The starting design is a nanobody modelled against a YqgQ family protein from Bacillaceae, with its binding loops laid across a helical face of the target. Binding here is the forecast of a structure prediction model, so the structures and outcomes are all computed and none is measured. Residues are numbered sequentially along each chain, without an antibody numbering scheme.

Target: MKSFYDVQQVLKRFGTFIYTRSRETDIMMMEEELHELYNQKMIERETFLQGLLILKSELRQVKEKEGQ

Starting design: QVQLVESGGGSVQAGGSLRLSCAASGYTDLIVAYGWFRQAPGKEREGVAALSTLDGDTYYADSVKGRFTVSLDNAKNTVYLQMNSLKPEDTALYYCAAGNSIFIADLSPRLVDYWGQGTQVTVSA

Computed backbone of the complex, before any changes:
Amino acid sequence: MKSFYDVQQVLKRFGTFIYTRSRETDIMMMEEELHELYNQKMIERETFLQGLLILKSELRQVKEKEGQ
Amino acid sequence: QVQLVESGGGSVQAGGSLRLSCAASGYTDLIVAYGWFRQAPGKEREGVAALSTLDGDTYYADSVKGRFTVSLDNAKNTVYLQMNSLKPEDTALYYCAAGNSIFIADLSPRLVDYWGQGTQVTVSA
Repeated sequence: MKSFYDVQQVLKRFGTFIYTRSRETDIMMMEEELHELYNQKMIERETFLQGLLILKSELRQVKEKEGQ
Repeated sequence: QVQLVESGGGSVQAGGSLRLSCAASGYTDLIVAYGWFRQAPGKEREGVAALSTLDGDTYYADSVKGRFTVSLDNAKNTVYLQMNSLKPEDTALYYCAAGNSIFIADLSPRLVDYWGQGTQVTVSA
């Protein structure tokens, strides 16, 4: 799992589709869903942590672009 | 359940240095960020510094950037705040914070899941 798209596909596999006008809002909702799936033991720890790292990287890019 | 215990606070003259420590214990596997917050009398609690456990990235409030350094010793589950070039306006109760959200890096207290009890830092002119 390497990209924001891959995180979206993991969530879609479990019936979750997140799309708003704000990438930051999408990241927040995707983080919440990753936590829920992990707490319910539906994804492995490695998948969960990789997903969070990808979301953190995307959030940083969103914040840097907005700060320009 | 996570417990956070701060230490290292005290009194120092302006221009001095202090190092705060925060020992984390309990179920720390889901902690994705640690942070330091502070609250001066009559003011709101404000974020000072944060560190991501996912990749070690660090974040600082503008008021402390270049003077404070946050770090983590993974082997000891201990977070440090090195405070250099201290000013009287740094006087506050300093809290260790931890959370399971990547958004703690925004230095927002509402996304903190666990707080310590605080350690006092007093900087005299």

In CDR3, Ile102 and Phe103 cover a largely hydrophobic patch that includes target Ile27, Met28, Leu55 and Leu59. Beside them, binder Ser101 hydrogen-bonds to target Glu31, and binder Asn100 meets target His35. CDR2 sets Leu54 against target Leu52 and Leu53, with binder Asp55, Asp57 and Tyr59 gathered around target Lys56. In CDR1, Leu30 rests on target Tyr38. This design is the first baseline, and each candidate adds mutations to the best design so far.

As a result of Leu54Met/Ile102Thr, predicted affinity falls sharply. Binder Leu54 had covered target Leu52 and Leu53, and Ile102 had lain against target Leu55, Lys56 and Leu59, but the candidate finds no reliable pose. A small, polar threonine may suit that hydrophobic surface poorly, though the methionine could also be responsible.

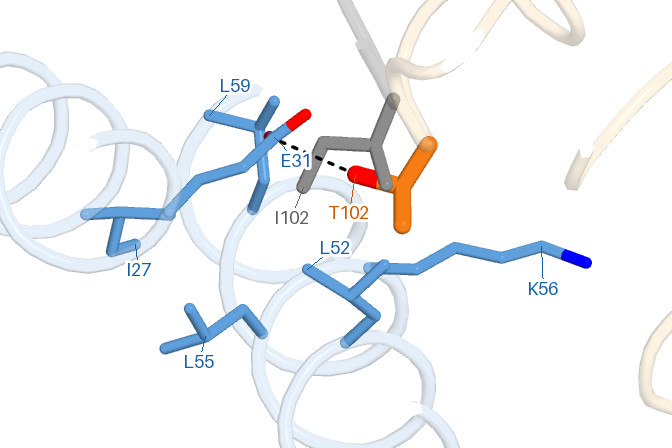
Ile102Thr near target Leu55, Lys56 and Leu59, with the old side chain gray, the new one orange and target residues blue. Each close-up shows one of several predicted models, with close polar atoms joined by dashes; some don't hold up in repeat predictions, and the text doesn't count them.

After Leu54Phe, the binder is predicted to hold the target more loosely than the baseline does. The ring keeps the contacts with target Leu52 and Leu53 and reaches target Lys56, which binder Ser52 stops pressing against. Binder Asp29 also gains bonds to target Tyr38 and Arg45. The added contacts bring no benefit, perhaps because a rigid ring fits here less well than leucine.

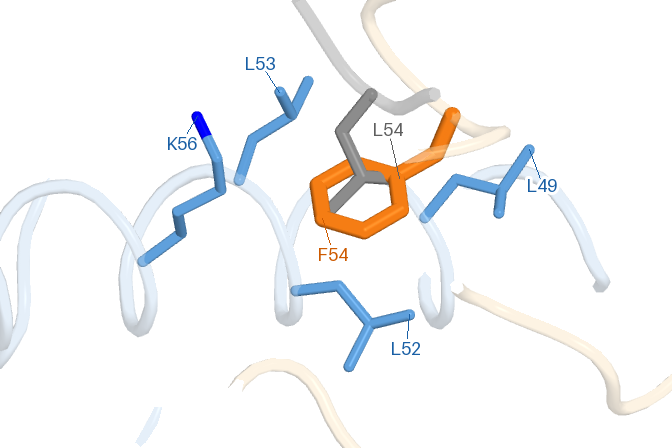
Leu54Phe beside target Leu49, Leu52, Leu53 and Lys56.

The Asn100Arg candidate is expected to bind more strongly than the baseline, and the mutation is carried forward. Like asparagine, this CDR3 arginine lies against target His35 and makes a backbone hydrogen bond with it. The contacts are unchanged and do not explain the gain.

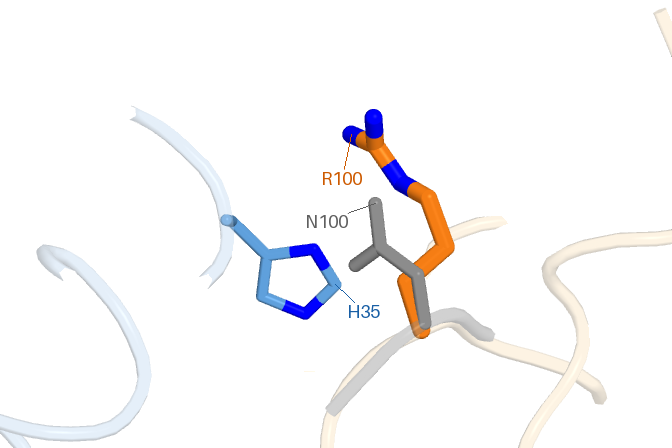
Asn100Arg beside target His35.

Ser52Gly/Phe103Trp greatly weakens predicted binding. Glycine gives up most of the serine's contact with target Lys56. Tryptophan covers target Glu24, Ile27, Met28 and Leu59 as phenylalanine did, and adds a hydrogen bond to target Glu31, while binder Leu54 slips off target Leu52. The larger ring may disturb the fit, but its effect cannot be separated from the glycine's.

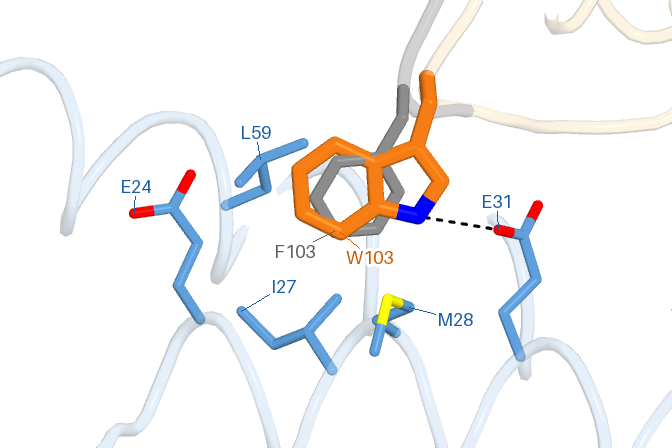
Phe103Trp among target Glu24, Ile27, Met28, Glu31 and Leu59.

Relative to the baseline, Asp29Ser weakens the modelled association. Both side chains only graze target Arg45 from CDR1, so direct contacts say little. Losing a negative charge near that arginine is a plausible cost.

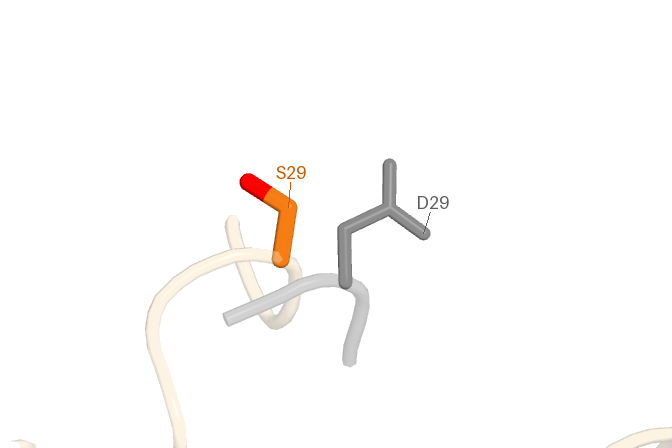
Asp29Ser, with no target residue close enough to be drawn.

With Asp29Glu/Leu54Asn, computed affinity drops steeply, and no dependable pose emerges. Glutamate preserves the charge near target Arg45, whereas asparagine replaces the hydrophobic partner of target Leu52 and Leu53 with a polar amide. The latter looks more disruptive, although neither is tested alone.

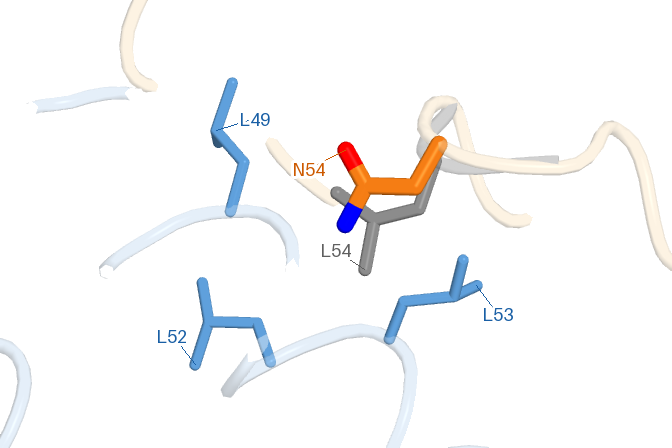
Leu54Asn laid onto the earlier design's pose, near target Leu49, Leu52 and Leu53.

After Leu30Asp/Phe103Leu, the binder is expected to hold on about as tightly as the baseline, which stays in place. Binder residue 30 moves from target Tyr38 to Phe48, and neighbouring Asp29 gains a hydrogen bond to target Tyr38 and a salt bridge with target Arg45. Leu103 keeps target Met28 and Leu59 but loses Glu24 and Ile27. A gain in CDR1 may be offsetting a loss in CDR3.

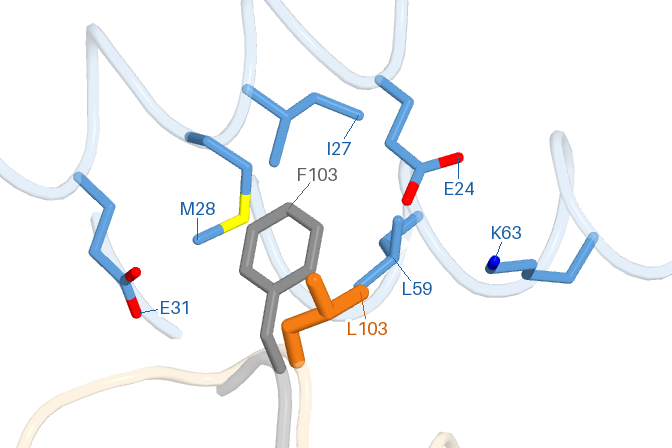
Phe103Leu with target Glu24, Ile27, Met28 and Leu59.

The Leu30Asp/Ile104Leu candidate is predicted to bind more strongly, and both mutations join Arg100 in the baseline. Binder Asp30 again trades target Tyr38 for Phe48, and Asp29 again engages target Tyr38 and Arg45, this time with binder Phe103 intact. Residue 104 of CDR3 makes no lasting target contact before or after. The CDR1 rearrangement is the visible explanation, but an indirect contribution from Leu104 remains possible.

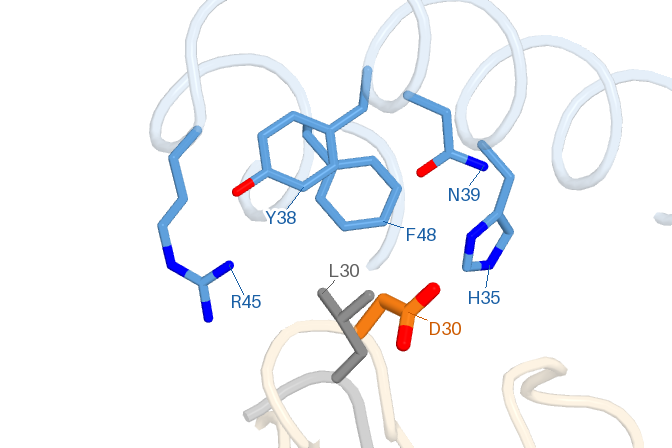
Leu30Asp near target Tyr38, Arg45 and Phe48.

Asp57Phe weakens computed binding. The CDR2 aspartate forms salt bridges with target Lys56 and Arg60, while phenylalanine merely brushes the lysine. An uncharged ring appears to be a poor substitute beside this basic pair.

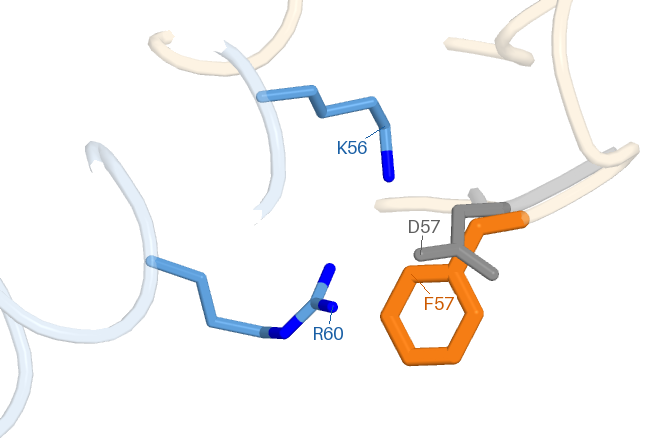
Asp57Phe beside target Lys56 and Arg60.

Compared with the baseline, Asp57Arg weakens the predicted association. Arginine lies against target Arg60, but replaces the salt bridges with a positive charge close to target Lys56 and Arg60. Together with the phenylalanine result, this suggests that the negative charge is what matters here.

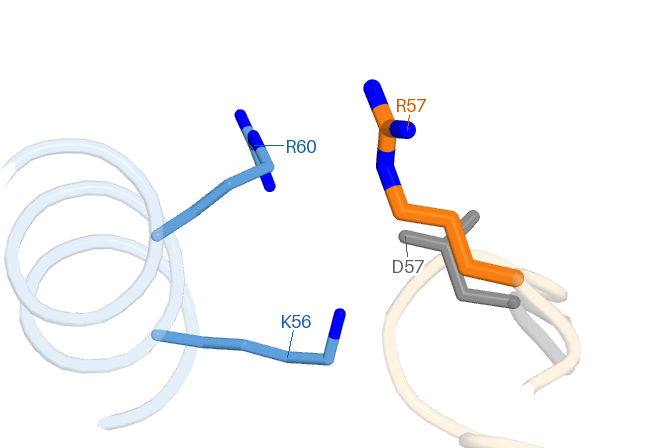
Asp57Arg beside target Lys56 and Arg60.

As a result of Ser101Thr, predicted affinity stays about level, and the baseline keeps its serine. Threonine retains the hydroxyl and the hydrogen bond to target Glu31. Its extra methyl group seems to be tolerated without adding anything.

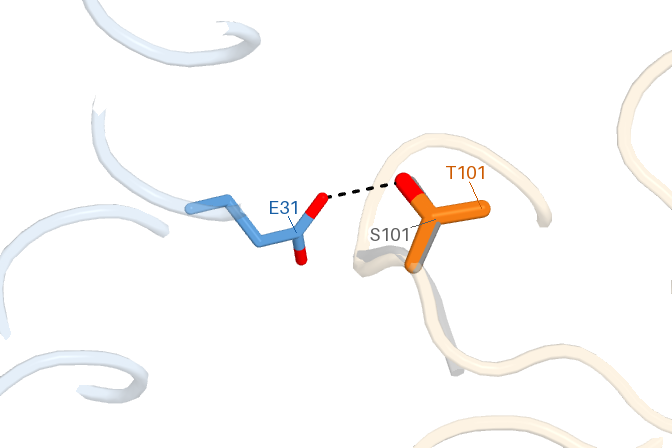
Ser101Thr beside target Glu31.

After Asp29Ser/Ala105Gly, the binder is expected to hold on far more loosely, and it has no well-defined pose. Serine removes the carboxylate that now bonds to target Tyr38 and Arg45. Binder Ala105 has no stable target contact, but glycine could make CDR3 more flexible, so both changes may contribute.

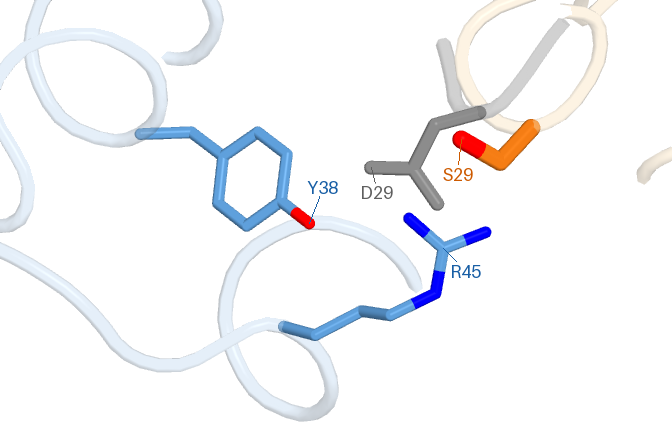
Asp29Ser laid onto the earlier design's pose, near target Tyr38 and Arg45.

The Asp30Ser/Phe103Gly candidate is predicted to bind much less strongly than the baseline. Serine leaves target Phe48 and only skims target His35, while glycine gives up the ring's whole patch apart from a faint touch on target Leu59. The pose shifts, and binder Asp55 and Asp57 no longer lie against target Lys56. Removing the ring probably costs an anchor, though the serine's share is unknown.

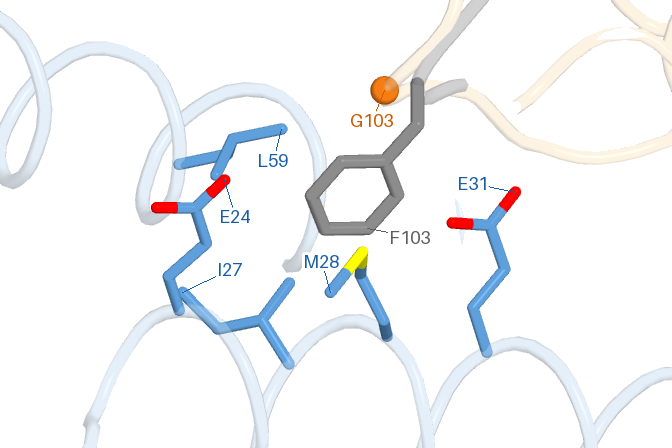
Phe103Gly with target Glu24, Ile27, Met28, Glu31 and Leu59.

Asp30Trp/Asp106Ser markedly weakens modelled binding. Tryptophan rests on target Tyr38 and Asn39 instead of Phe48, and binder Asp29 loses its hydrogen bond to that tyrosine. In CDR3, serine removes a like-charge approach to target Glu24, but also the salt bridge with target Lys63. Either lost bond could matter.

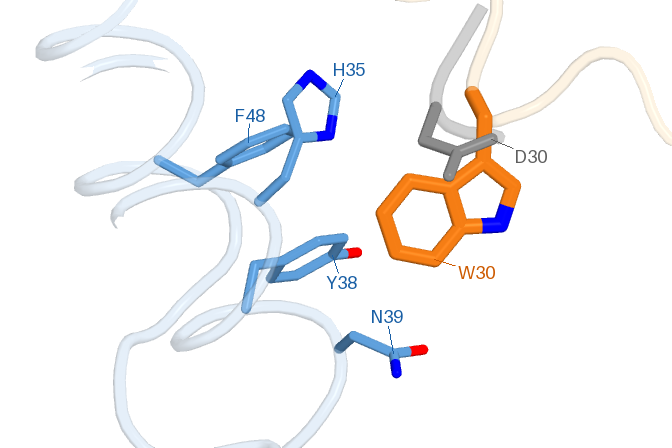
Asp30Trp among target His35, Tyr38, Asn39 and Phe48.

Relative to the baseline, Asp29Asn/Leu54Ile weakens the computed association. Asparagine keeps the backbone hydrogen bond with target Arg45 but loses the salt bridge and the bond to target Tyr38. Isoleucine still covers target Leu52 and Leu53 and adds Lys56. The missing charge fits the earlier Asp29Ser result, although isoleucine's different branching may also count.

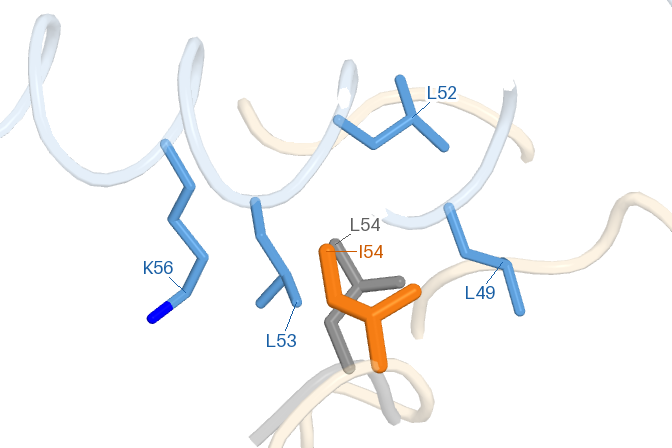
Leu54Ile beside target Leu49, Leu52, Leu53 and Lys56.

With Ser52Gly/Arg100Met, predicted affinity decreases. Binder residue 52 is at the fringe of target Lys56 in both designs. Methionine keeps the backbone hydrogen bond with target His35 but no longer lies against it. Binder Asp29 loses its side-chain bonds to target Tyr38 and Arg45, while Asp30 leaves target Phe48 and takes over the salt bridge. Arg100 may help hold CDR1 in position, but the glycine leaves that uncertain.

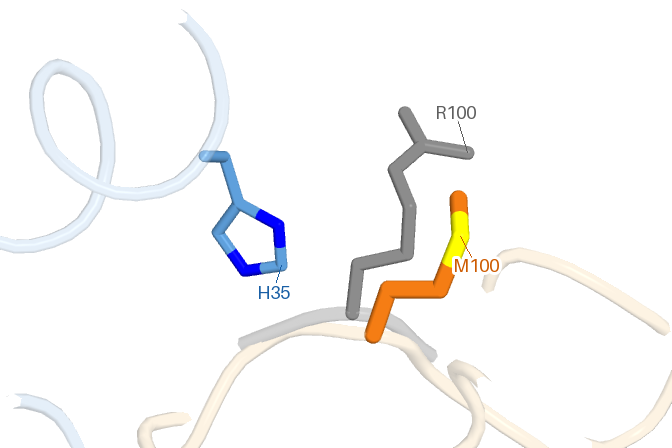
Arg100Met beside target His35.

After Ser101Ile, the binder is predicted to hold the target far more loosely, and no trustworthy pose is found. Isoleucine cannot supply the serine's hydrogen bond to target Glu31. Since the similarly branched threonine is tolerated, the likely problem is the missing hydroxyl, the greater bulk, or both.

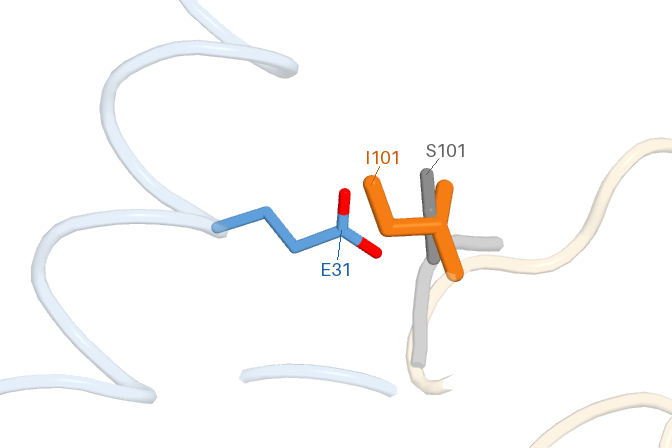
Ser101Ile laid onto the earlier design's pose, near target Glu31.

The Phe103Tyr candidate is expected to bind much less strongly than the baseline. Tyrosine keeps the contacts with target Glu24, Ile27, Met28 and Leu59 and adds a hydrogen bond to the backbone of that glutamate, while binder Asp57 loses its close contact with target Lys56. These changes hardly explain so large a loss. As with tryptophan, a larger ring carrying a polar group may sit poorly on this patch.

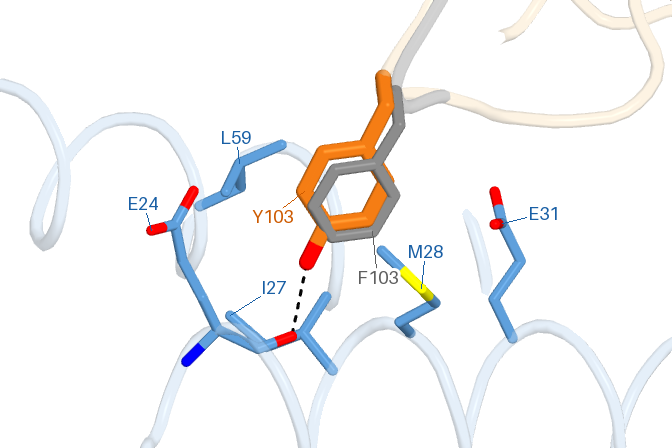
Phe103Tyr among target Glu24, Ile27, Met28, Glu31 and Leu59.

Leu54Glu/Ile102Thr severely weakens predicted binding and leaves the pose unresolved. Glutamate brings a charge to the site facing target Leu52 and Leu53, and threonine again shrinks the side chain facing target Leu55, Lys56 and Leu59. Both candidates with Thr102 lose their pose, but both also change binder Leu54, so the cause stays shared or unassigned.

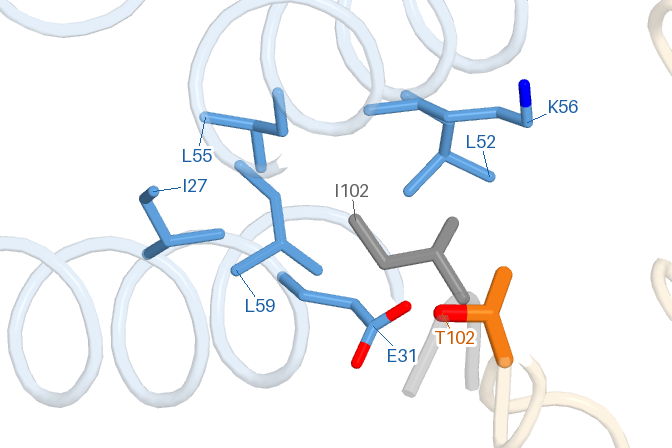
Ile102Thr laid onto the earlier design's pose, near target Leu55, Lys56 and Leu59.

The best design overall is Leu30Asp/Asn100Arg/Ile104Leu. It is predicted to bind far better than the starting design, with moderate confidence in the modelled interface.

Final design: QVQLVESGGGSVQAGGSLRLSCAASGYTDDIVAYGWFRQAPGKEREGVAALSTLDGDTYYADSVKGRFTVSLDNAKNTVYLQMNSLKPEDTALYYCAAGRSIFLADLSPRLVDYWGQGTQVTVSA

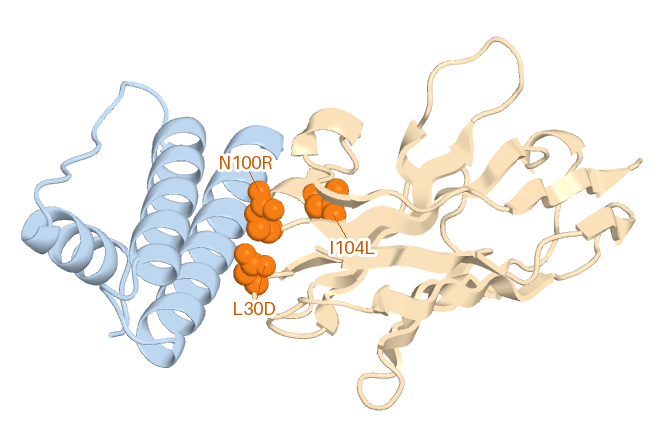
The final complex, with the target pale blue, the binder pale orange and side chains that differ from the start shown as orange spheres.

The predictions favor a hydrophobic centre with closely matched side chains: binder Phe103 over target Ile27, Met28 and Leu59, Ile102 against target Leu55 and Leu59, and Leu54 on target Leu52 and Leu53. The case for Ile102 rests on its contacts and on paired mutations. Next to this centre, they favor a small hydroxyl side chain at binder position 101 for target Glu31, and arginine at 100 beside target His35.

Around the edges, they favor acidic binder residues facing the target's basic ones: Asp29 at Arg45, Asp55 at Lys56, Asp57 at Lys56 and Arg60, and, less certainly, Asp106 at Lys63. Binder Asp30, which came in with Leu104, appears to help Asp29 engage. The changes to avoid are removing or reversing these charges, putting polar groups on the hydrophobic patches, replacing the hydroxyl at 101 with hydrophobic bulk, and enlarging the side chains at 54 or 103, even when that adds a contact or a hydrogen bond.